Q: The target is an antibiotic biosynthesis monooxygenase from Actinomycetes, possibly just one domain of it, and the binder is a nanobody.

Target sequence: MLLVCRFATTPDLLARARTALELLTTADGCLGGELGRSVDEPDRWVLTVRFASVDAYRRALSPFPVREHVVPLLSEALADEPATFETLLRAKAGSVEQHESLRA

Starting nanobody: EVQLVESGGGLVQPGGSLRLSCAASGFTVSDYTMAWFRQAPGKEREGVSGIMVFAGITYYADSVKGRFTISSDNAKNTVYLQMNSLRPEDTAVYYCARAADDLTISLRAEYYDYWGKGTLVTVSS

Structure prediction before any mutation:
């Protein structure tokens, strides 16, 4: 499960993203995350977070600190592009795992 | 049987407000992403607002940000669209929809598999 949220620049985006990453990566089944800035469009940012499963993603969004600090940030994401993706391939150190789609 | 029933549409003057309701049955809204779409005559259906109900994540089309607010009342199994500062270009049939996946945070119609019959909103002096 991949979360890929895109944002326009705001003055406190970096600080809010730091808090979101700290809270989300504490959740069991969160595999990590990153905030990046586009090299081509400097006012465009991306927050990526990887989860082991759909259930891990749902559990990560349940705690009150996440609902208080992360949910408002995720609600500011640009909605004109997809933000949630099934993980179909995952690779590490040259080894590739294939995952079956949950969608028929 | 999944059903979505919209209500609250009507005629309103520019600058006015309306609150749309979507009463859901056959499923629990807190388990899904719900959205409002609209279709004006001669135009394609476009996404207006969505809510991932279990997490409270909301999102809006740029054309309605700051004017429209999506919310849910899980006890009533109902989703709302509060529409403020209405403009003539907001005139459309408004549809409530349920995403095929509770993980959707997109306003693309192809991600939604159940639709209401719509409620007409007319903004005119």
């Amino acid at each position: 499960m991949l979360l890929v949220c895109r944002f326009a620049t705001t003055p406190d985006l970096l600080a809010r993203a730091r808090t979101a990453l700290e809270l989300l990566t504490t959740a069991d089944g969160c595999l990590g995350g990153e905030l990046g800035r586009s090299v081509d469009e400097p006012d465009r940012w991306v927050l990526t977070v990887r989860f082991a499963s759909v259930d891990a993603y749902r559990r990560a969004l349940s705690p009150f600190p996440v609902r208080e600090h992360v949910v408002p940030l995720l609600s500011e994401a640009l909605a004109d592009e997809p933000a949630t993706f099934e993980t179909l391939l995952r690779a590490k150190a040259g080894s590739v795992e294939q995952h079956e789609s949950l969608r028929a | 049987e999944v059903q979505l029933v919209e209500s609250g549409g009507g005629l309103v003057q520019p600058g006015g407000s309306l609150r749309l309701s979507c009463a859901a049955s056959g499923f629990t809204v807190s388990d899904y992403t719900m959205a409002w779409f609209r279709q004006a005559p001669g135009k394609e259906r476009e996404g207006v607002s969505g809510i991932m109900v279990f997490a409270g994540i909301t999102y809006y089309a740029d054309s309605v940000k700051g004017r429209f607010t999506i919310s849910s009342d899980n006890a009533k199994n109902t989703v709302y669209l509060q529409m403020n500062s209405l403009r003539p270009e907001d005139t459309a049939v408004y549809y409530c929809a349920r995403a095929a996946d509770d993980l959707t945070i997109s306003l693309r119609a192809e991600y939604y598999d159940y639709w209401g019959k719509g409620t007409l909103v007319t903004v005119s002096s």

Where do they meet?

A: The site spans helical target residues from Val54 to Ser75 and a loop from Ala77 to Thr84, along with Met1 and Arg103. The nanobody engages it through CDR2 and CDR3. Numbering is sequential along each chain and follows no antibody scheme. However plausible, all structures and binding effects here are computed, not measured.

Q: Each step mutates the incumbent, the best nanobody so far. What does p.Ala55Leu do?

A: Ala55, in CDR2, rests against target Leu61. With leucine, predicted affinity falls. The complex cannot be modelled reliably, so the new contacts are unknown, but there may be little room for a larger side chain.

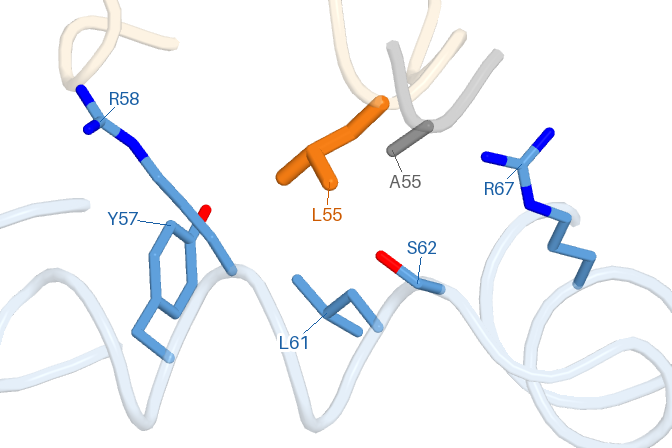
The p.Ala55Leu mutation near target Leu61 and Arg67, with the old side chain gray, the new one orange and target residues blue. These views use one predicted model apiece and draw its polar contacts as dashes; the text counts only contacts that most of the models share.

Q: What about p.Phe54Tyr/p.Ala55Trp?

A: Next to Ala55, Phe54 lies against target Arg58 and Leu61, and its backbone hydrogen-bonds to target Arg67. Predicted binding is weaker, and no dependable pose emerges. Crowding at position 55 could again be responsible, though the added hydroxyl at 54 may also matter.

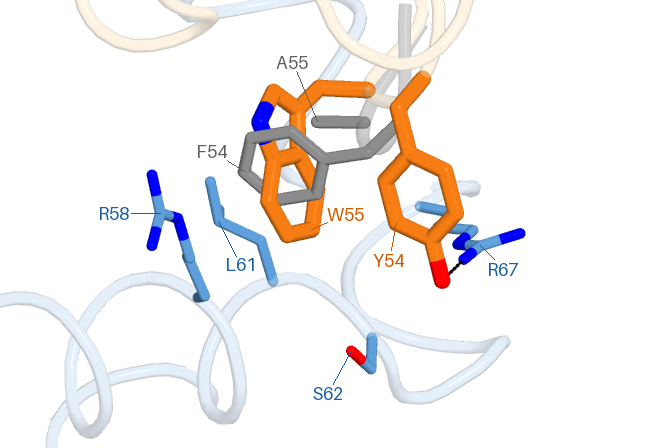
The p.Phe54Tyr/p.Ala55Trp pair beside target Arg58, Leu61, Ser62 and Arg67.

Q: And p.Tyr112Phe, in CDR3?

A: Tyr112 has no lasting contact with the target. The mutation is predicted to be tolerated, without a gain, so it is not kept. Phenylalanine also stays clear of the target, which probably explains why the hydroxyl is dispensable.

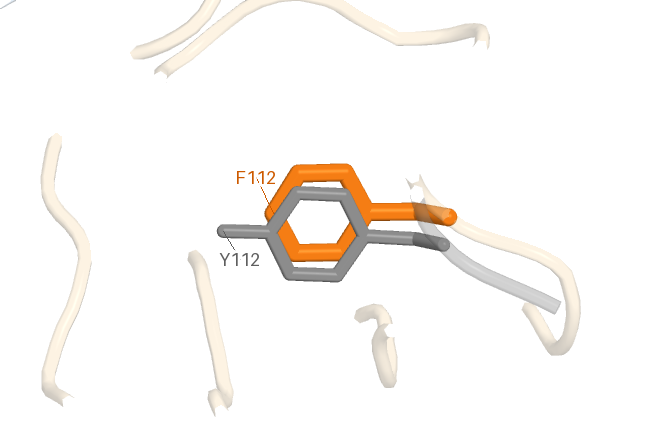
The p.Tyr112Phe mutation, with no target residue near enough to show.

Q: How does p.Asp102Phe fare?

A: Asp102, in CDR3, forms a salt bridge with target Arg58. Replacing it is predicted to be damaging. The nanobody's placement becomes uncertain, but phenylalanine has no charge to pair with the arginine, and that is a plausible cause.

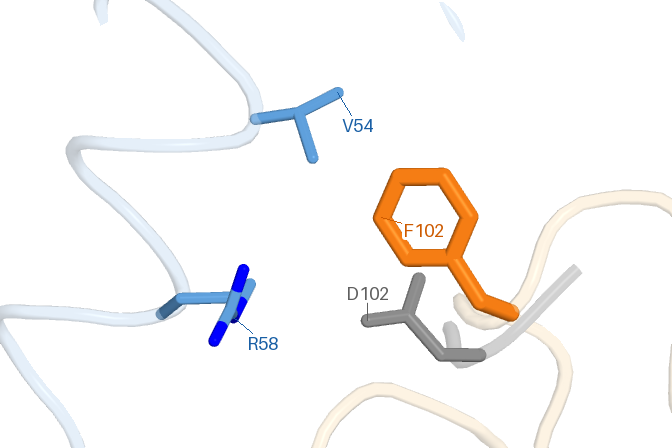
The p.Asp102Phe mutation beside target Val54 and Arg58.

Q: What happens with p.Ala55Leu/p.Leu103Phe?

A: Ala55 touches target Leu61, while Leu103 in CDR3 nestles against target Val54 and Tyr57 and makes a backbone hydrogen bond to target Thr84. Predicted affinity falls, leaving no trustworthy structure. Since Leu55 is already unfavorable alone, this says little about Phe103.

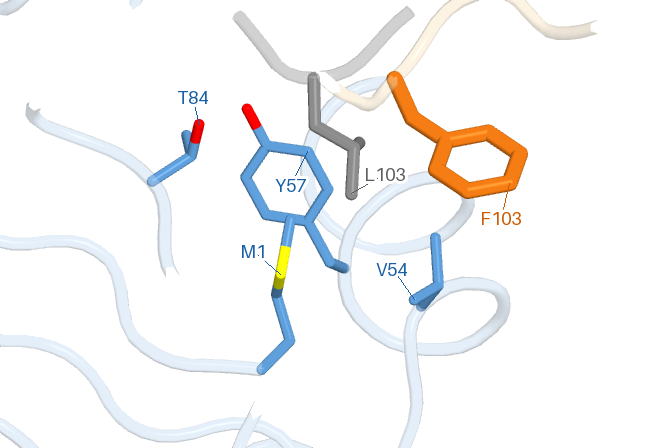
The p.Leu103Phe mutation among target Met1, Val54, Tyr57 and Thr84.

Q: And with p.Ile57Tyr/p.Ala100Gly?

A: Ile57, in CDR2, makes hydrophobic contact with target Val71 and Leu74; Ala100, in CDR3, has no regular target partner. The pair gives weaker predicted binding, so the starting design remains the incumbent. The binding geometry is unresolved. Tyrosine might fit that nonpolar patch poorly, or glycine might loosen CDR3.

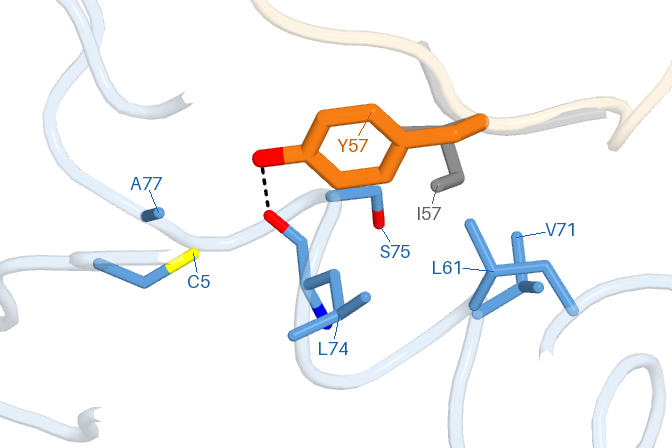
The p.Ile57Tyr mutation near target Val71, Leu74 and Ser75.

Q: What does p.Asp102Glu/p.Ile105Arg do?

A: Asp102 pairs with target Arg58, and Ile105, also in CDR3, sits against target Ala83 and Thr84. Predicted affinity rises, and this design becomes the incumbent. Glu102 keeps the salt bridge. Arg105 hydrogen-bonds to the backbone of target Leu74 and Ala77 and lies against Ala77 and Ala83.

Elsewhere, Ala55 trades its contact with target Leu61 for a backbone hydrogen bond to target Arg67, while binder Ile57 and Leu107 lose their packing against target Val71 and Ala79, respectively. Arginine's long reach toward backbone carbonyls may help, but neither mutation can be credited alone.

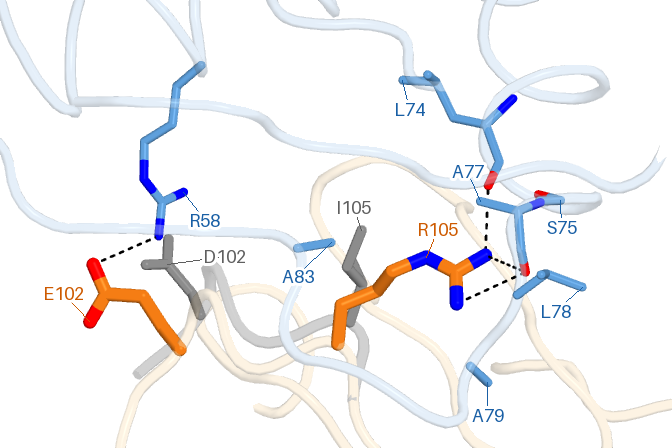
The p.Asp102Glu/p.Ile105Arg pair with target Arg58, Leu74, Ala77 and Ala83.

Q: From there, what about p.Phe54Pro/p.Leu103Pro?

A: Binder Phe54 now touches target Tyr57, Arg58 and Leu61, and binder Leu103 touches target Met1, Val54, Tyr57 and Thr84. Both retain their backbone hydrogen bonds. Predicted binding is much weaker with the prolines, and no reliable complex is obtained. Proline offers less hydrophobic surface, lacks an amide hydrogen and constrains the backbone, so either loop could be disrupted.

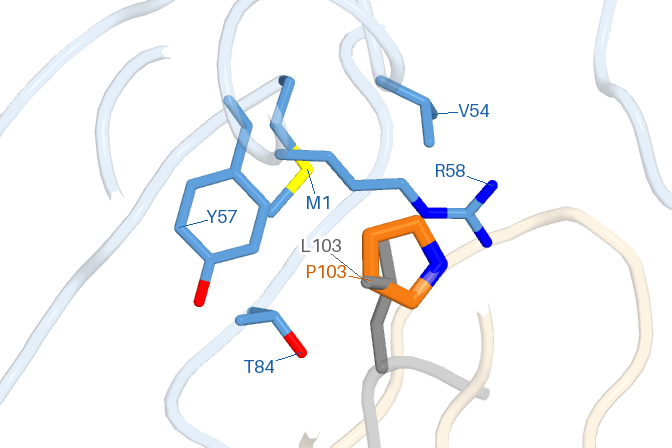
The p.Leu103Pro mutation near target Met1, Val54, Tyr57 and Thr84.

Q: How about p.Gly56Thr/p.Ser106Leu?

A: Gly56, in CDR2, only grazes target Arg67, Val71 and Ser75, and Ser106, in CDR3, just reaches target Ala79. Predicted affinity is essentially unchanged, and the incumbent stays. Thr56 remains marginal, Leu106 settles against target Glu81 and Pro82, and Ala55 loses its hydrogen bond to target Arg67. Gain and loss may cancel, or both may be minor.

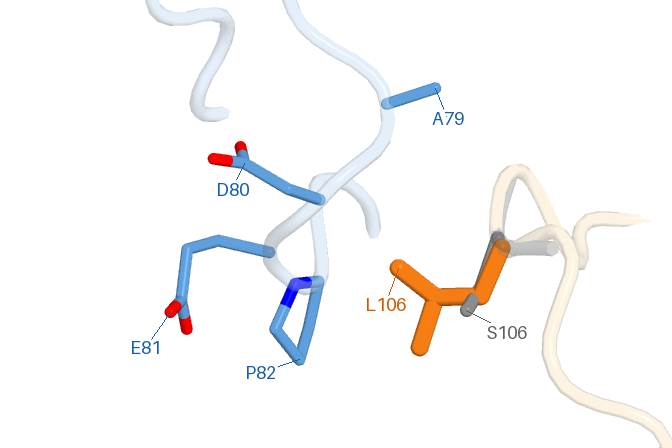
The p.Ser106Leu mutation along the target loop from Ala79 to Pro82.

Q: What comes of p.Met52Tyr/p.Arg105Trp?

A: Met52, in CDR2, leans on target Tyr57, and Arg105 bonds to the backbone of target Leu74 and Ala77. The pair is predicted to be advantageous and is carried forward. Tyr52 only brushes target Tyr57, Arg58 and Leu61. Trp105 spreads across target Leu3, Cys5, Tyr57, Leu74, Ala83 and Thr84, and hydrogen-bonds to that tyrosine.

Binder Ile57 gains packing against target Val71 and Ser75, as does binder Leu103 against target Arg103. Phe54 loses contact with target Leu61, and Ala55 its bond to target Arg67. Tryptophan's broad footprint is a tempting explanation, but this step cannot separate the mutations.

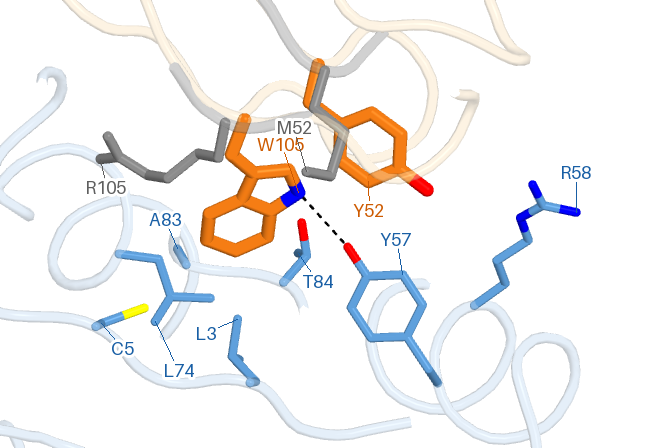
The p.Met52Tyr/p.Arg105Trp pair among target Leu3, Cys5, Tyr57, Leu74 and Thr84.

Q: What does the reversal p.Trp105Arg do?

A: It removes the indole that covers that largely nonpolar patch around target Tyr57. Predicted affinity rises sharply, giving a new incumbent. Arg105 now hydrogen-bonds to target Tyr57 and lies against it and Thr84, while binder Leu103 loses contact with target Arg103. Touching more residues is thus no guarantee of benefit; perhaps flexible arginine fits with less strain.

This design also differs from the earlier Glu102/Arg105 incumbent only by p.Met52Tyr, which isolates tyrosine as a predicted gain in that setting.

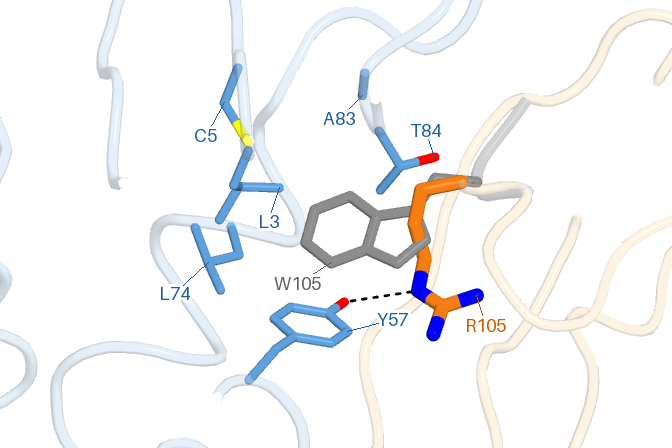
The p.Trp105Arg mutation near target Tyr57, Leu74, Ala83 and Thr84.

Q: And p.Arg108Thr?

A: Arg108, in CDR3, rests against target Asp80. Predicted binding holds about level, and the mutation is not adopted. Threonine only skims target Ala79 and Asp80. Despite their opposite charges, the arginine and aspartate show no salt bridge, so there may be little to lose.

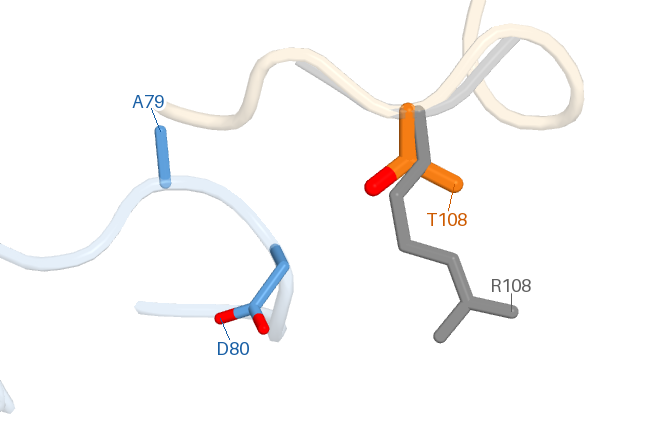
The p.Arg108Thr mutation beside target Ala79 and Asp80.

Q: What about p.Ser106Pro?

A: In this incumbent, Ser106 hydrogen-bonds to the backbone of target Ala79. Proline is predicted to be severely damaging. It contacts target Asp80, Glu81 and Pro82, but the serine's bond disappears, as does a backbone-to-backbone bond between binder Leu107 and target Ala79. Arg105 also loses its bond to target Tyr57 and its packing against Thr84. Since leucine is tolerated here in an earlier paired step, proline's backbone constraint seems a likelier cause than the loss of serine alone.

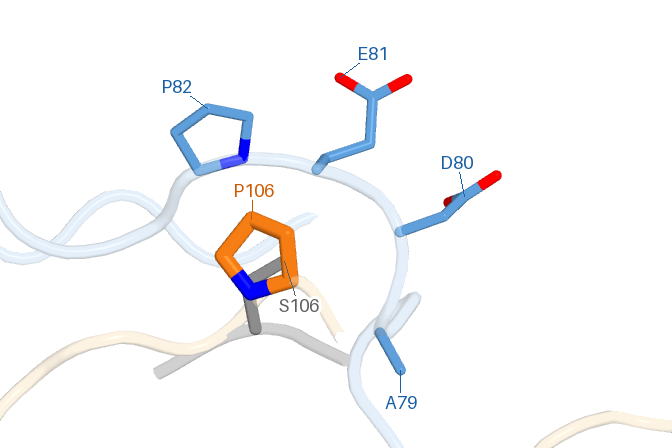
The p.Ser106Pro mutation with target Ala79, Asp80, Glu81 and Pro82.

Q: How does p.Tyr52Ser turn out?

A: Tyr52 has only glancing contact with target Tyr57, Arg58 and Leu61. Predicted affinity falls steeply. Serine makes no consistent target contact, Ala55 parts from target Leu61, and Ser106 loses its bond to target Ala79. Arg105 shifts its hydrogen bond from target Tyr57 to the Leu74 backbone and touches Ala83. The direct contacts of Tyr52 do not explain so large an effect; its ring may hold neighboring residues in place.

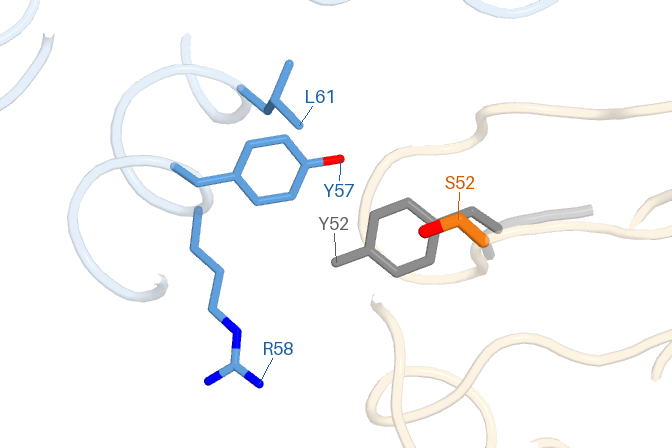
The p.Tyr52Ser mutation near target Tyr57, Arg58 and Leu61.

Q: What does p.Phe54Asn/p.Thr58Asn do?

A: Phe54 lies against target Arg58, and the backbones of these CDR2 residues bond to target Arg67 and Ser75, respectively. Predicted binding is far weaker. Both backbone bonds survive, but the packing against target Arg58 is gone. Losing the aromatic ring is a reasonable suspect, although a cost from Asn58 cannot be excluded.

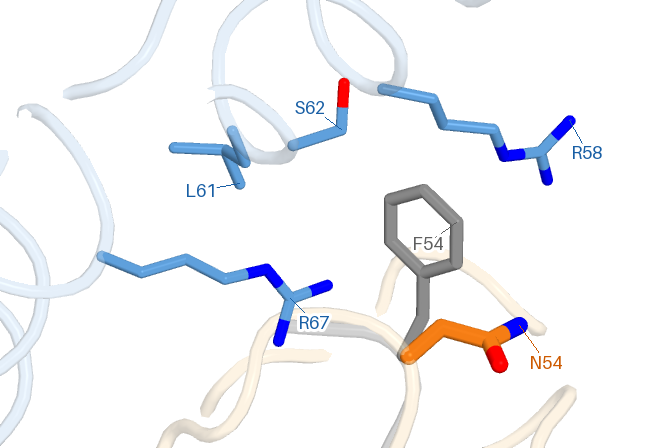
The p.Phe54Asn mutation beside target Arg58, Leu61 and Arg67.

Q: And p.Asp101Gly?

A: Asp101, in CDR3, forms a salt bridge with target Arg103. This mutation is predicted to be highly damaging. Glycine scarcely reaches that arginine, and binder Arg105 again exchanges its bond to target Tyr57 for contacts with target Leu74 and Ala83. Lost charge pairing and a more flexible loop may both contribute.

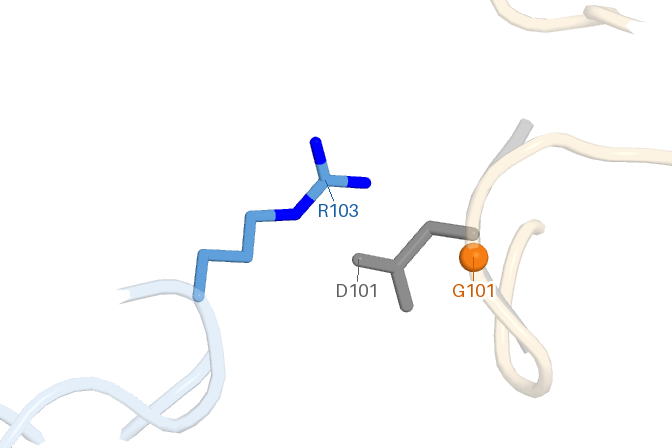
The p.Asp101Gly mutation opposite target Arg103.

Q: Which design is best overall?

A: The one carrying p.Met52Tyr/p.Asp102Glu/p.Ile105Arg, whose predicted binding is far stronger than the starting design's and whose interface is modelled with confidence.

Its sequence: EVQLVESGGGLVQPGGSLRLSCAASGFTVSDYTMAWFRQAPGKEREGVSGIYVFAGITYYADSVKGRFTISSDNAKNTVYLQMNSLRPEDTAVYYCARAADELTRSLRAEYYDYWGKGTLVTVSS

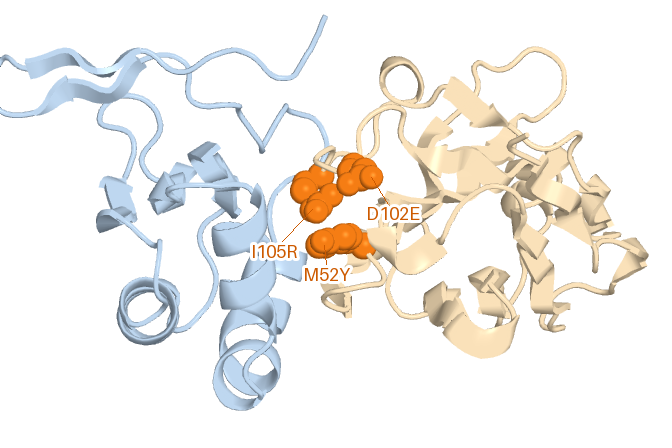
The whole final complex, with the target pale blue, the nanobody pale orange and the side chains from p.Met52Tyr/p.Asp102Glu/p.Ile105Arg as orange spheres.

Q: What does this target want from a binder?

A: In CDR3, the predictions favor acidic residues at 101 and 102, facing target Arg103 and Arg58, and leucine at 103 against target Met1, Val54 and Tyr57. Alongside Tyr52, they prefer arginine to tryptophan at 105, where it bonds to target Tyr57. Ser106 and the Leu107 backbone hold the target loop at Ala79, and Tyr111 meets target Pro82.

In CDR2, they favor tyrosine at 52, apparently as structural support, and a small residue at 55. Phe54 against target Arg58 and aliphatic Ile57 against target Val71 and Leu74 look worth keeping, though that evidence comes from paired mutations. Backbone bonds from positions 54 and 58, and Tyr59 against target Ala79, complete this side.

The predictions argue against bulk at 55, serine at 52, removing either acid, and proline in the contacting segments, most clearly at 106. The substitutions tried at 108 and 112 make little difference. Extra contacts alone are a poor guide, so check whether a mutation preserves its neighbors' hydrogen bonds too.